The target is TusB, a sulfurtransferase complex subunit from a Methylococcales bacterium: MLHIIAQSPIDSAIFQRIGAGDDVLFLDKAVLNLLEKGLLSEVLRSLLVEYQFFALADDLDVRGISSSELLQGITVITYSDFVNLTVKNSLIQTWS

The starting design is a 93-residue minibinder: NDEEIEKAIEEFEKKTDSKEVVHQLYTMLYFVMEFKKKKYSKKQKLNAGKGFEFLFMNALEVAIEEGVSEEDLKIVAKIAILIAEEMEKVIKN

Modelled complex:
């Protein structure tokens, strides 16, 4: 399953609904949740052990965020990768 | 076509103060442009269509949250519909 998150700050209850092998993509302002110094950084850091978290490069670029400011383990993706995430997942759930 | 839509976004960018809305329109367009680069199965096209529907609704929601004028919201909706038509051509092909 692909989870697309566009809210910031996210409700931590969302993470109880993410299952093993799910892909999690942060879009738009939601990329702010992935900052190393962010409010949810400790929770997200523990979840990164189990889950694949993605951020769209262009959403970071328009906000002046470098990849070095993100939590370790975040995969920064292109539009091509974004399309590939949608086509490989039979189920897509959105959180905005 | 995609080039004409991109020019429409550029023209809207010149007259609006909302960089967030403009960025969402580019996100929609670039998603469709990347989707056009490969051939997909019918099931894969439907899955990509669900991702695009989120981008479409998110762009309109961002415009409302930014408090853009009614005139600008109509422009955003027109551009979003043009992008959706390009996506539909690929899904149906």
């Amino acid at each position: 399953m692909l989870h697309i998150i566009a809210q910031s700050p996210i409700d931590s209850a969302i993470f109880q609904r993410i299952g093993a092998g799910d892909d999690v993509l942060f879009l738009d302002k939601a990329v702010l949740n992935l900052l190393e110094k962010g409010l949810l950084s400790e929770v997200l850091r523990s979840l990164l052990v189990e889950y694949q978290f993605f951020a769209l490069a262009d959403d970071l670029d328009v906000r002046g965020i470098s990849s070095s400011e993100l939590l370790q383990g975040i995969t920064v993706i292109t539009y091509s990768d974004f399309v590939n995430l949608t086509v490989k997942n039979s189920l897509i759930q959105t959180w905005s | 076509n995609d080039e004409e839509i991109e020019k429409a976004i550029e023209e809207f960018e010149k007259k609006t103060d909302s960089k967030e809305v403009v960025h969402q329109l580019y996100t929609m367009l670039y998603f469709v442009m990347e989707f056009k680069k490969k051939k997909y199965s019918k099931k894969q096209k439907l899955n990509a269509g669900k991702g695009f529907e989120f981008l479409f609704m998110n762009a309109l929601e961002v415009a409302i949250e930014e408090g853009v004028s009614e005139e600008d919201l109509k422009i955003v909706a027109k551009i979003a519909i043009l992008i959706a038509e390009e996506m539909e051509k690929v899904i149906k092909n």

The binder meets the target mainly through its second and third helices. Its F31 lies against target F82, V83 and T86, and its F54 against target I4, A6, L27, T94 and S96. Its H23 and E65 pair with target D59 and K29.

All structures are computed, as is each verdict on whether binding rises, falls or holds. Each trial alters the template, the best design so far.

## Trial 1

Do L55F and E61D compromise binding? Yes, predicted binding falls sharply. F55 keeps the leucine's contact with target F82 and adds target L27, while the shorter D61 loses a faint touch on target S96. The ring may be too bulky here, but neither change is tested alone.

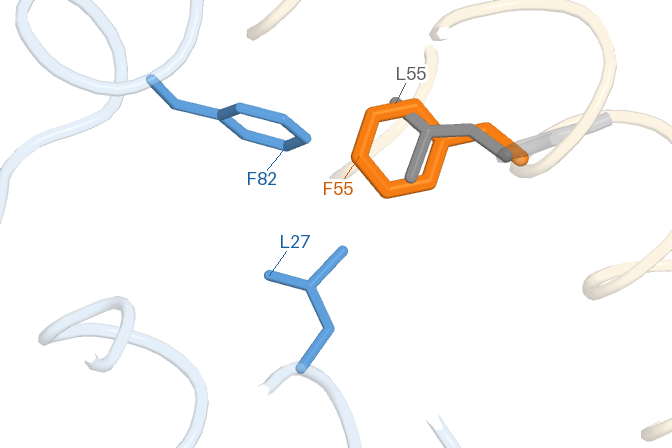
L55F beside target L27 and F82, with the old side chain gray, the new one orange and target residues blue. The close-ups each come from a single predicted structure, whose polar contacts are dashed; only those that persist from model to model count as bonds in the text.

## Trial 2

Do Y30G and F35L improve or worsen binding? They are predicted to worsen it. L35 still meets target V83, but glycine nearly abandons target Y79, and binder F54 loses target S96. Uncovering Y79 and putting flexible glycine in a helix are plausible costs.

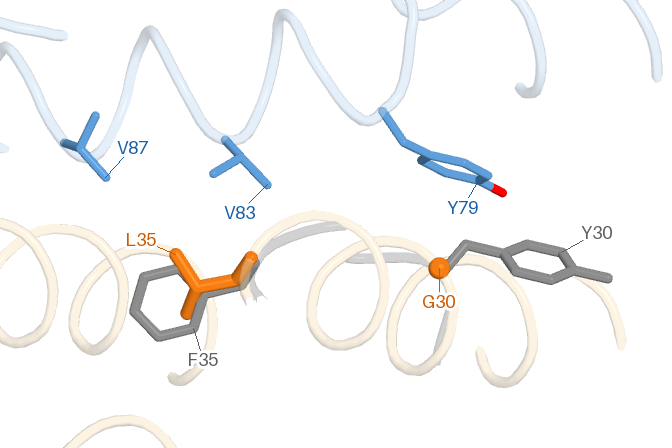
F35L and Y30G with target Y79, V83 and V87.

## Trial 3

Are E53A and V90I favourable or unfavourable for binding? Unfavourable, in the prediction. Neither position holds a steady target contact before or after, so the contacts leave this unexplained.

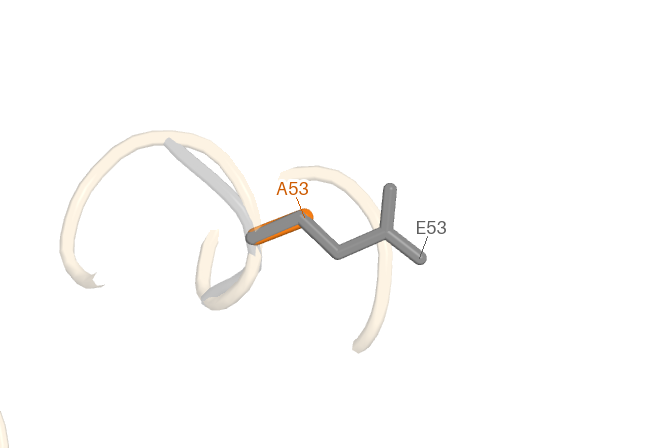
E53A, with no target residue close enough to draw.

## Trial 4

Is the Y30N, N58L variant an improvement over the template? Yes, a predicted improvement, and it becomes the template. The smaller N30 still rests on target Y79. Position 58 trades a hydrogen bond to target D28 for packing against target A6, and binder E61 gains a hydrogen bond to target S96. Leucine may suit the nonpolar surface at A6, though the credit is shared.

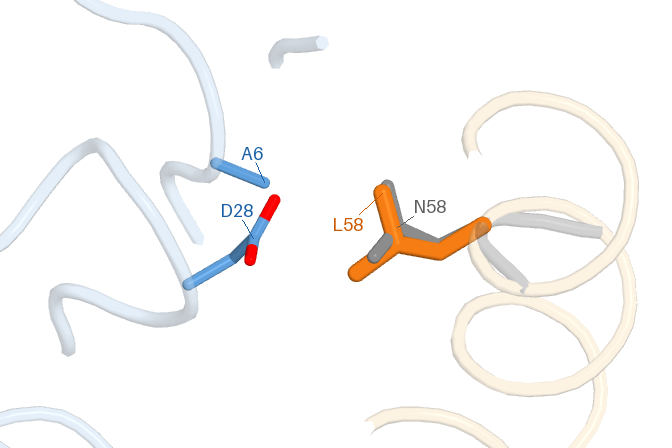
N58L beside target A6 and D28.

## Trial 5

Would the E20L, F35L, E61Q variant bind better or worse than the template? Better, as modelled, and all three changes carry forward. E20 forms a salt bridge with target R63 but sits near the like-charged target D28; leucine instead packs against target V62. L35 keeps target V83, while Q61 gives up the hydrogen bond to target S96. Removing acids near D28 may help, although binder E65 now lies close to it.

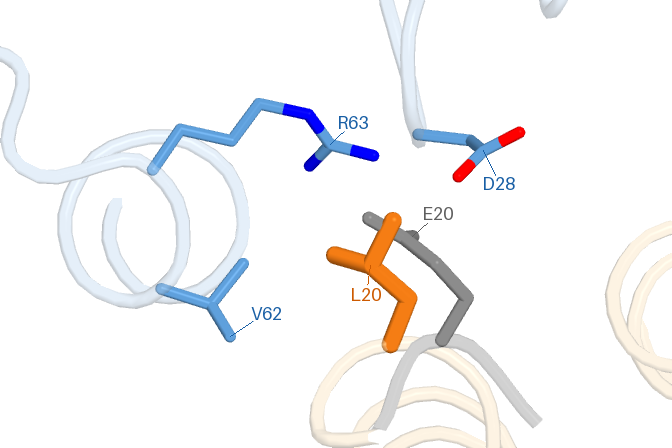
E20L with target D28, V62 and R63.

## Trial 6

Do T27L and A48Y weaken binding? Yes, the computed loss is large. The binder's new L27 reaches target L56, Y79 and F82 but forfeits threonine's hydrogen bond to Y79. Y48 presses on target V87, which alanine only grazes, and binder N47 loses its bond to that residue's backbone. Crowding and lost hydrogen bonds may outweigh the added packing.

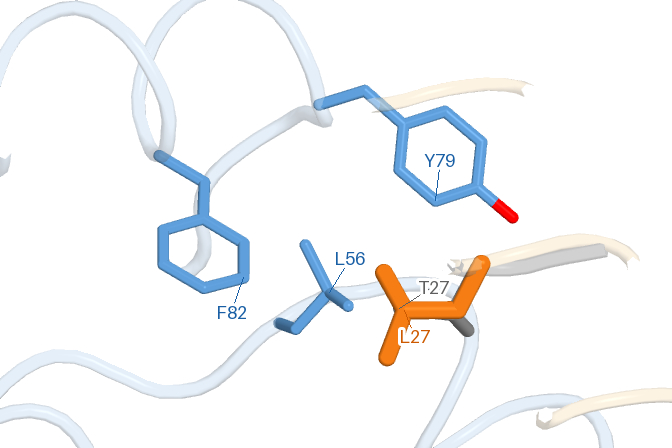
T27L among target L56, Y79 and F82.

## Trial 7

Do K38E and M87A help or hurt binding? Neither; the prediction looks neutral, and the template stays. Both positions lack steady target contacts throughout. Elsewhere, binder Y40 gains target V83 and N84, perhaps offsetting contacts lost by binder L35 and N47.

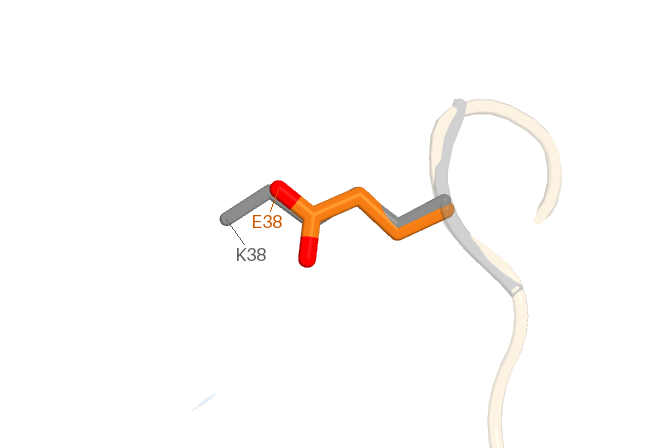
K38E, with no target residue within drawing range.

## Trial 8

Is F31M with V62I favourable or unfavourable? The pair is computed to be unfavourable. M31 keeps target F82 and T86 but loses V83. I62 settles against target D28, while binder L58 loses that contact and binder N47 its backbone bond to target V87. Either change could be responsible.

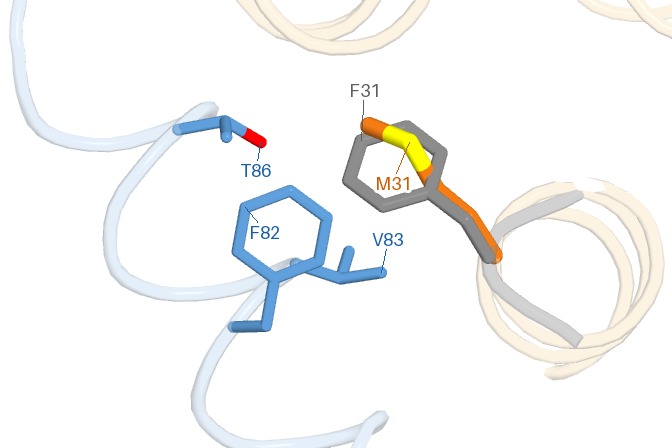
F31M against target F82, V83 and T86.

## Trial 9

Does the E34R, L55S, L58T variant improve on the template? No, it is predicted to be a large step backward. R34 retains target Y79 and S80 and adds a hydrogen bond to S80. However, S55 scarcely reaches target F82, and T58 loses target A6. Replacing both leucines with small polar residues probably strips away useful hydrophobic packing.

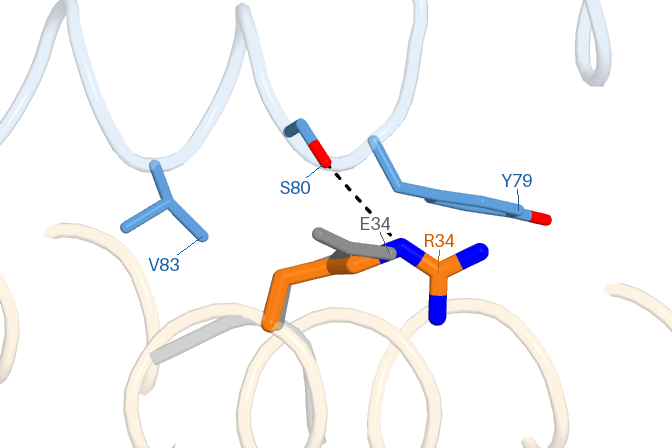
E34R near target Y79, S80 and V83.

## Trial 10

Would the Y26V, N30V, F54H variant bind better or worse than the template? Worse, by the prediction. Position 26 still only brushes target Y79, and position 30 still rests on it. H54 keeps target I4 and T94 but loses A6, L27 and S96, suggesting that a smaller, more polar ring fills this largely nonpolar patch poorly.

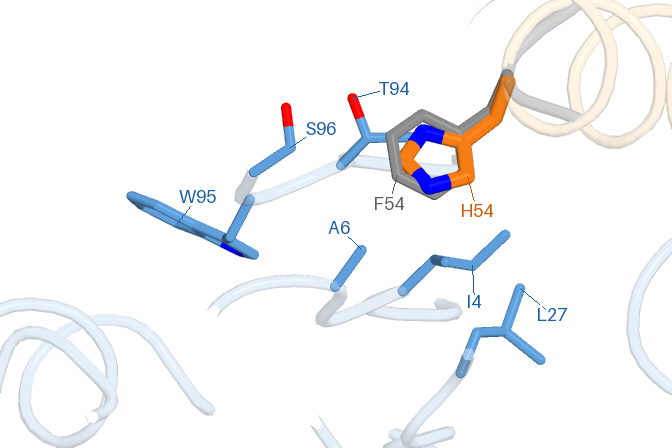
F54H with target I4, A6, L27, T94, W95 and S96.

## Trial 11

Do K43E and Q44K compromise binding? No, predicted binding is intact, and the template is unchanged. Position 43 loses only a marginal touch on target S90. K44 lies against target V87 as glutamine does, probably through the carbon stem both share.

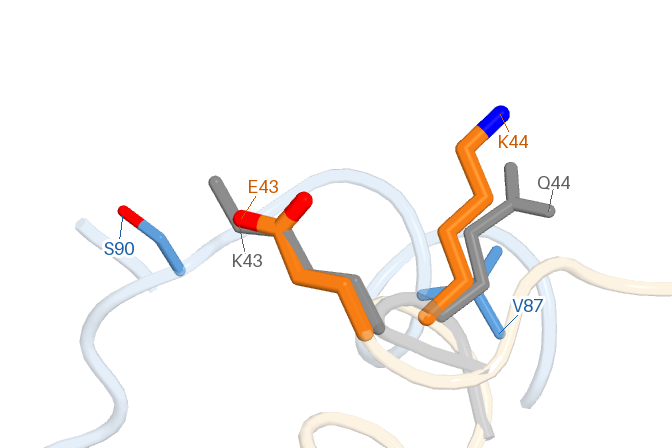
Q44K and K43E near target V87 and S90.

## Trial 12

Do H23K and Y40F improve or worsen binding? Neither, as computed, so they are not kept. K23 preserves the packing on target D58, D59 and V62, replacing the hydrogen bond to D59 with a salt bridge. F40 keeps target V87 and adds V83. Both appear to do the jobs of the residues they replace.

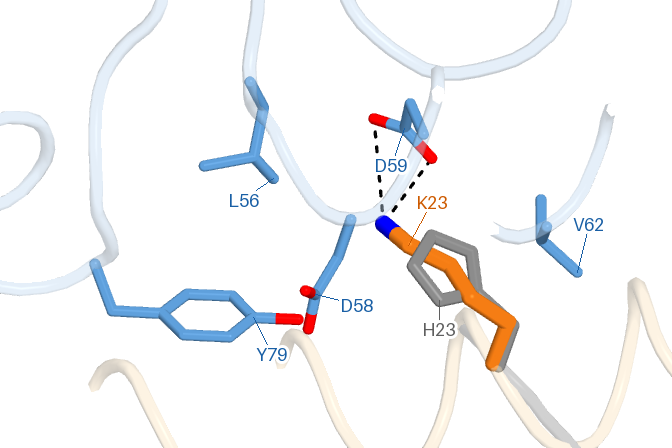
H23K with target L56, D58, D59, V62 and Y79.

## Trial 13

Are F31V, L35I and N47T favourable or unfavourable? They look neutral in the model, and the template stands. V31 retains target F82 but loses V83 and T86, while I35 stays on V83. T47 bonds to the target backbone at T86 and N89 instead of V87 and N89, and packs against target S90. These gains and losses may cancel.

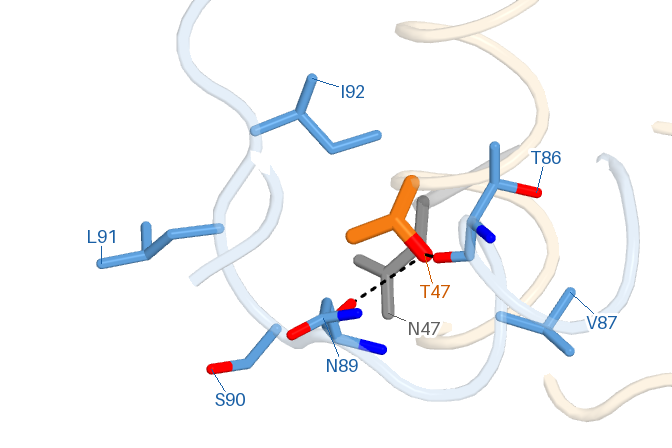
N47T beside target T86, V87, N89, S90, L91 and I92.

## Trial 14

Is the K43E, M57K, E88L variant an improvement? No, it is predicted to be on par and is not adopted. Position 43 again loses its light touch on target S90, and the other two have no steady target contact either way.

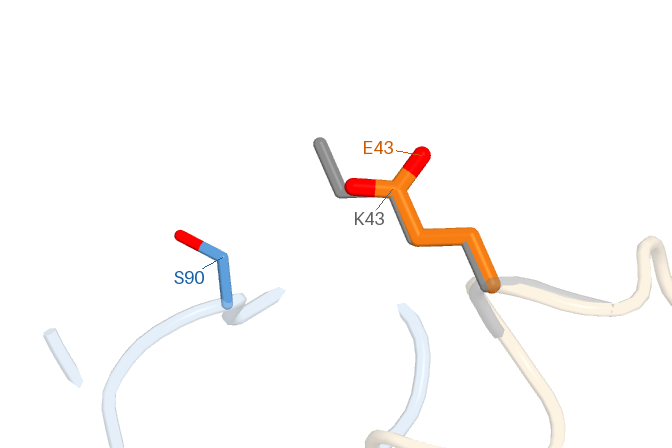
K43E near target S90.

## Trial 15

Would L20E and N30Y bind better or worse than the template? Worse is the prediction. Both restore starting residues. E20 regains the salt bridge to target R63, but leaves target V62 and again approaches target D28. Y30 meets target Y79, as asparagine does. Charge repulsion and lost packing at position 20 are plausible causes, though tyrosine may contribute.

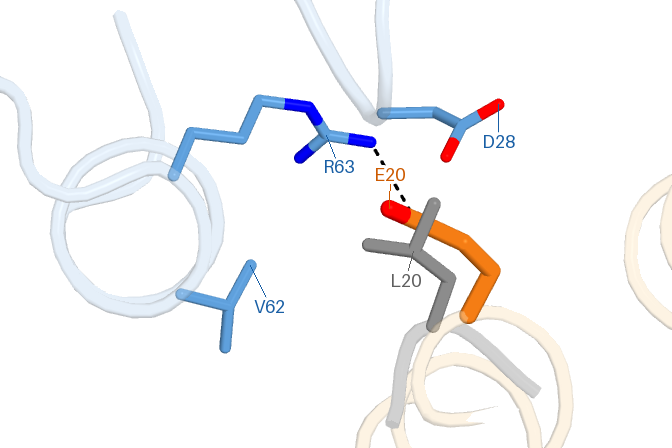
L20E with target D28, V62 and R63.

## Trial 16

Do L20S, F31L and Q61E compromise binding? Yes, predicted binding drops steeply. S20 loses target V62, L31 keeps target F82 and V83 but loses T86, and position 61 still only skims target S96. Thinner hydrophobic packing at two sites may explain the drop.

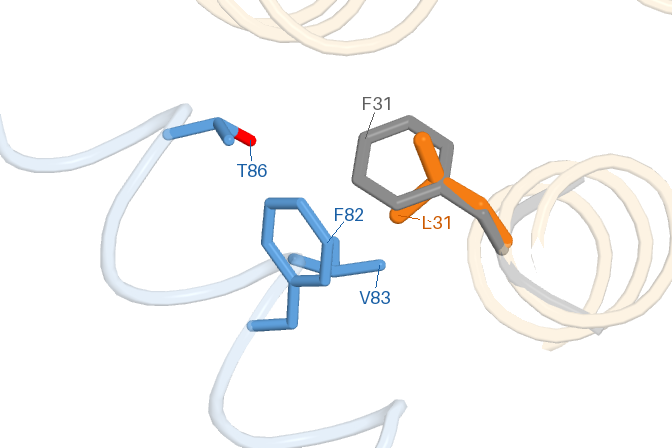
F31L against target F82, V83 and T86.

## What the target wants

The best design comes from trial 5, carries E20L, Y30N, F35L, N58L and E61Q, and is predicted to bind far better than the start, with a confidently modelled interface: NDEEIEKAIEEFEKKTDSKLVVHQLYTMLNFVMELKKKKYSKKQKLNAGKGFEFLFMLALQVAIEEGVSEEDLKIVAKIAILIAEEMEKVIKN

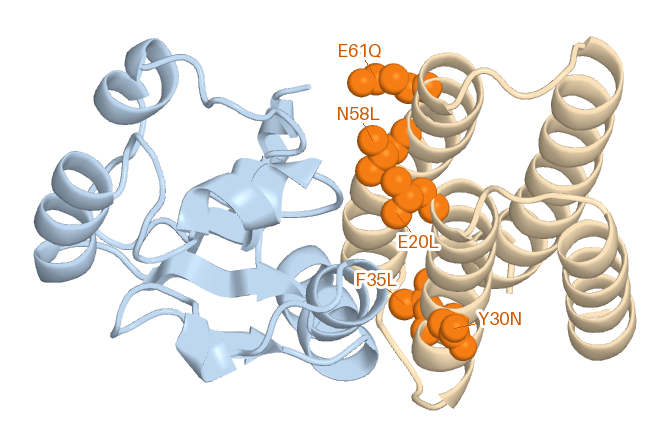
The final complex, with the target pale blue, the binder pale orange and side chains that differ from the start as orange spheres.

Because every trial combines changes, the preferences at single positions are inferences. The predictions favor a hydrophobic core of binder F54 on the patch around target I4, A6 and L27, L55 on target F82, and L58 on target A6, with L20 covering target V62. Binder F31 spans target F82, V83 and T86; variants with methionine or leucine there fare worse, though valine is tolerated alongside other changes.

Around that core, the predictions favor polar partners: histidine or lysine at binder 23 for target D59, T27 and N30 for target Y79, and asparagine or threonine at 47 for the target backbone near N89. Binder E65 keeps its salt bridge to target K29 in the final design, while positions 40, 43 and 44 accept the substitutions tried.

The predictions argue against an acid at binder 20 near target D28, small polar residues at 20, 55 or 58, histidine at 54, glycine at 30, and extra bulk at 27, 48 or 55, even where that bulk adds contacts.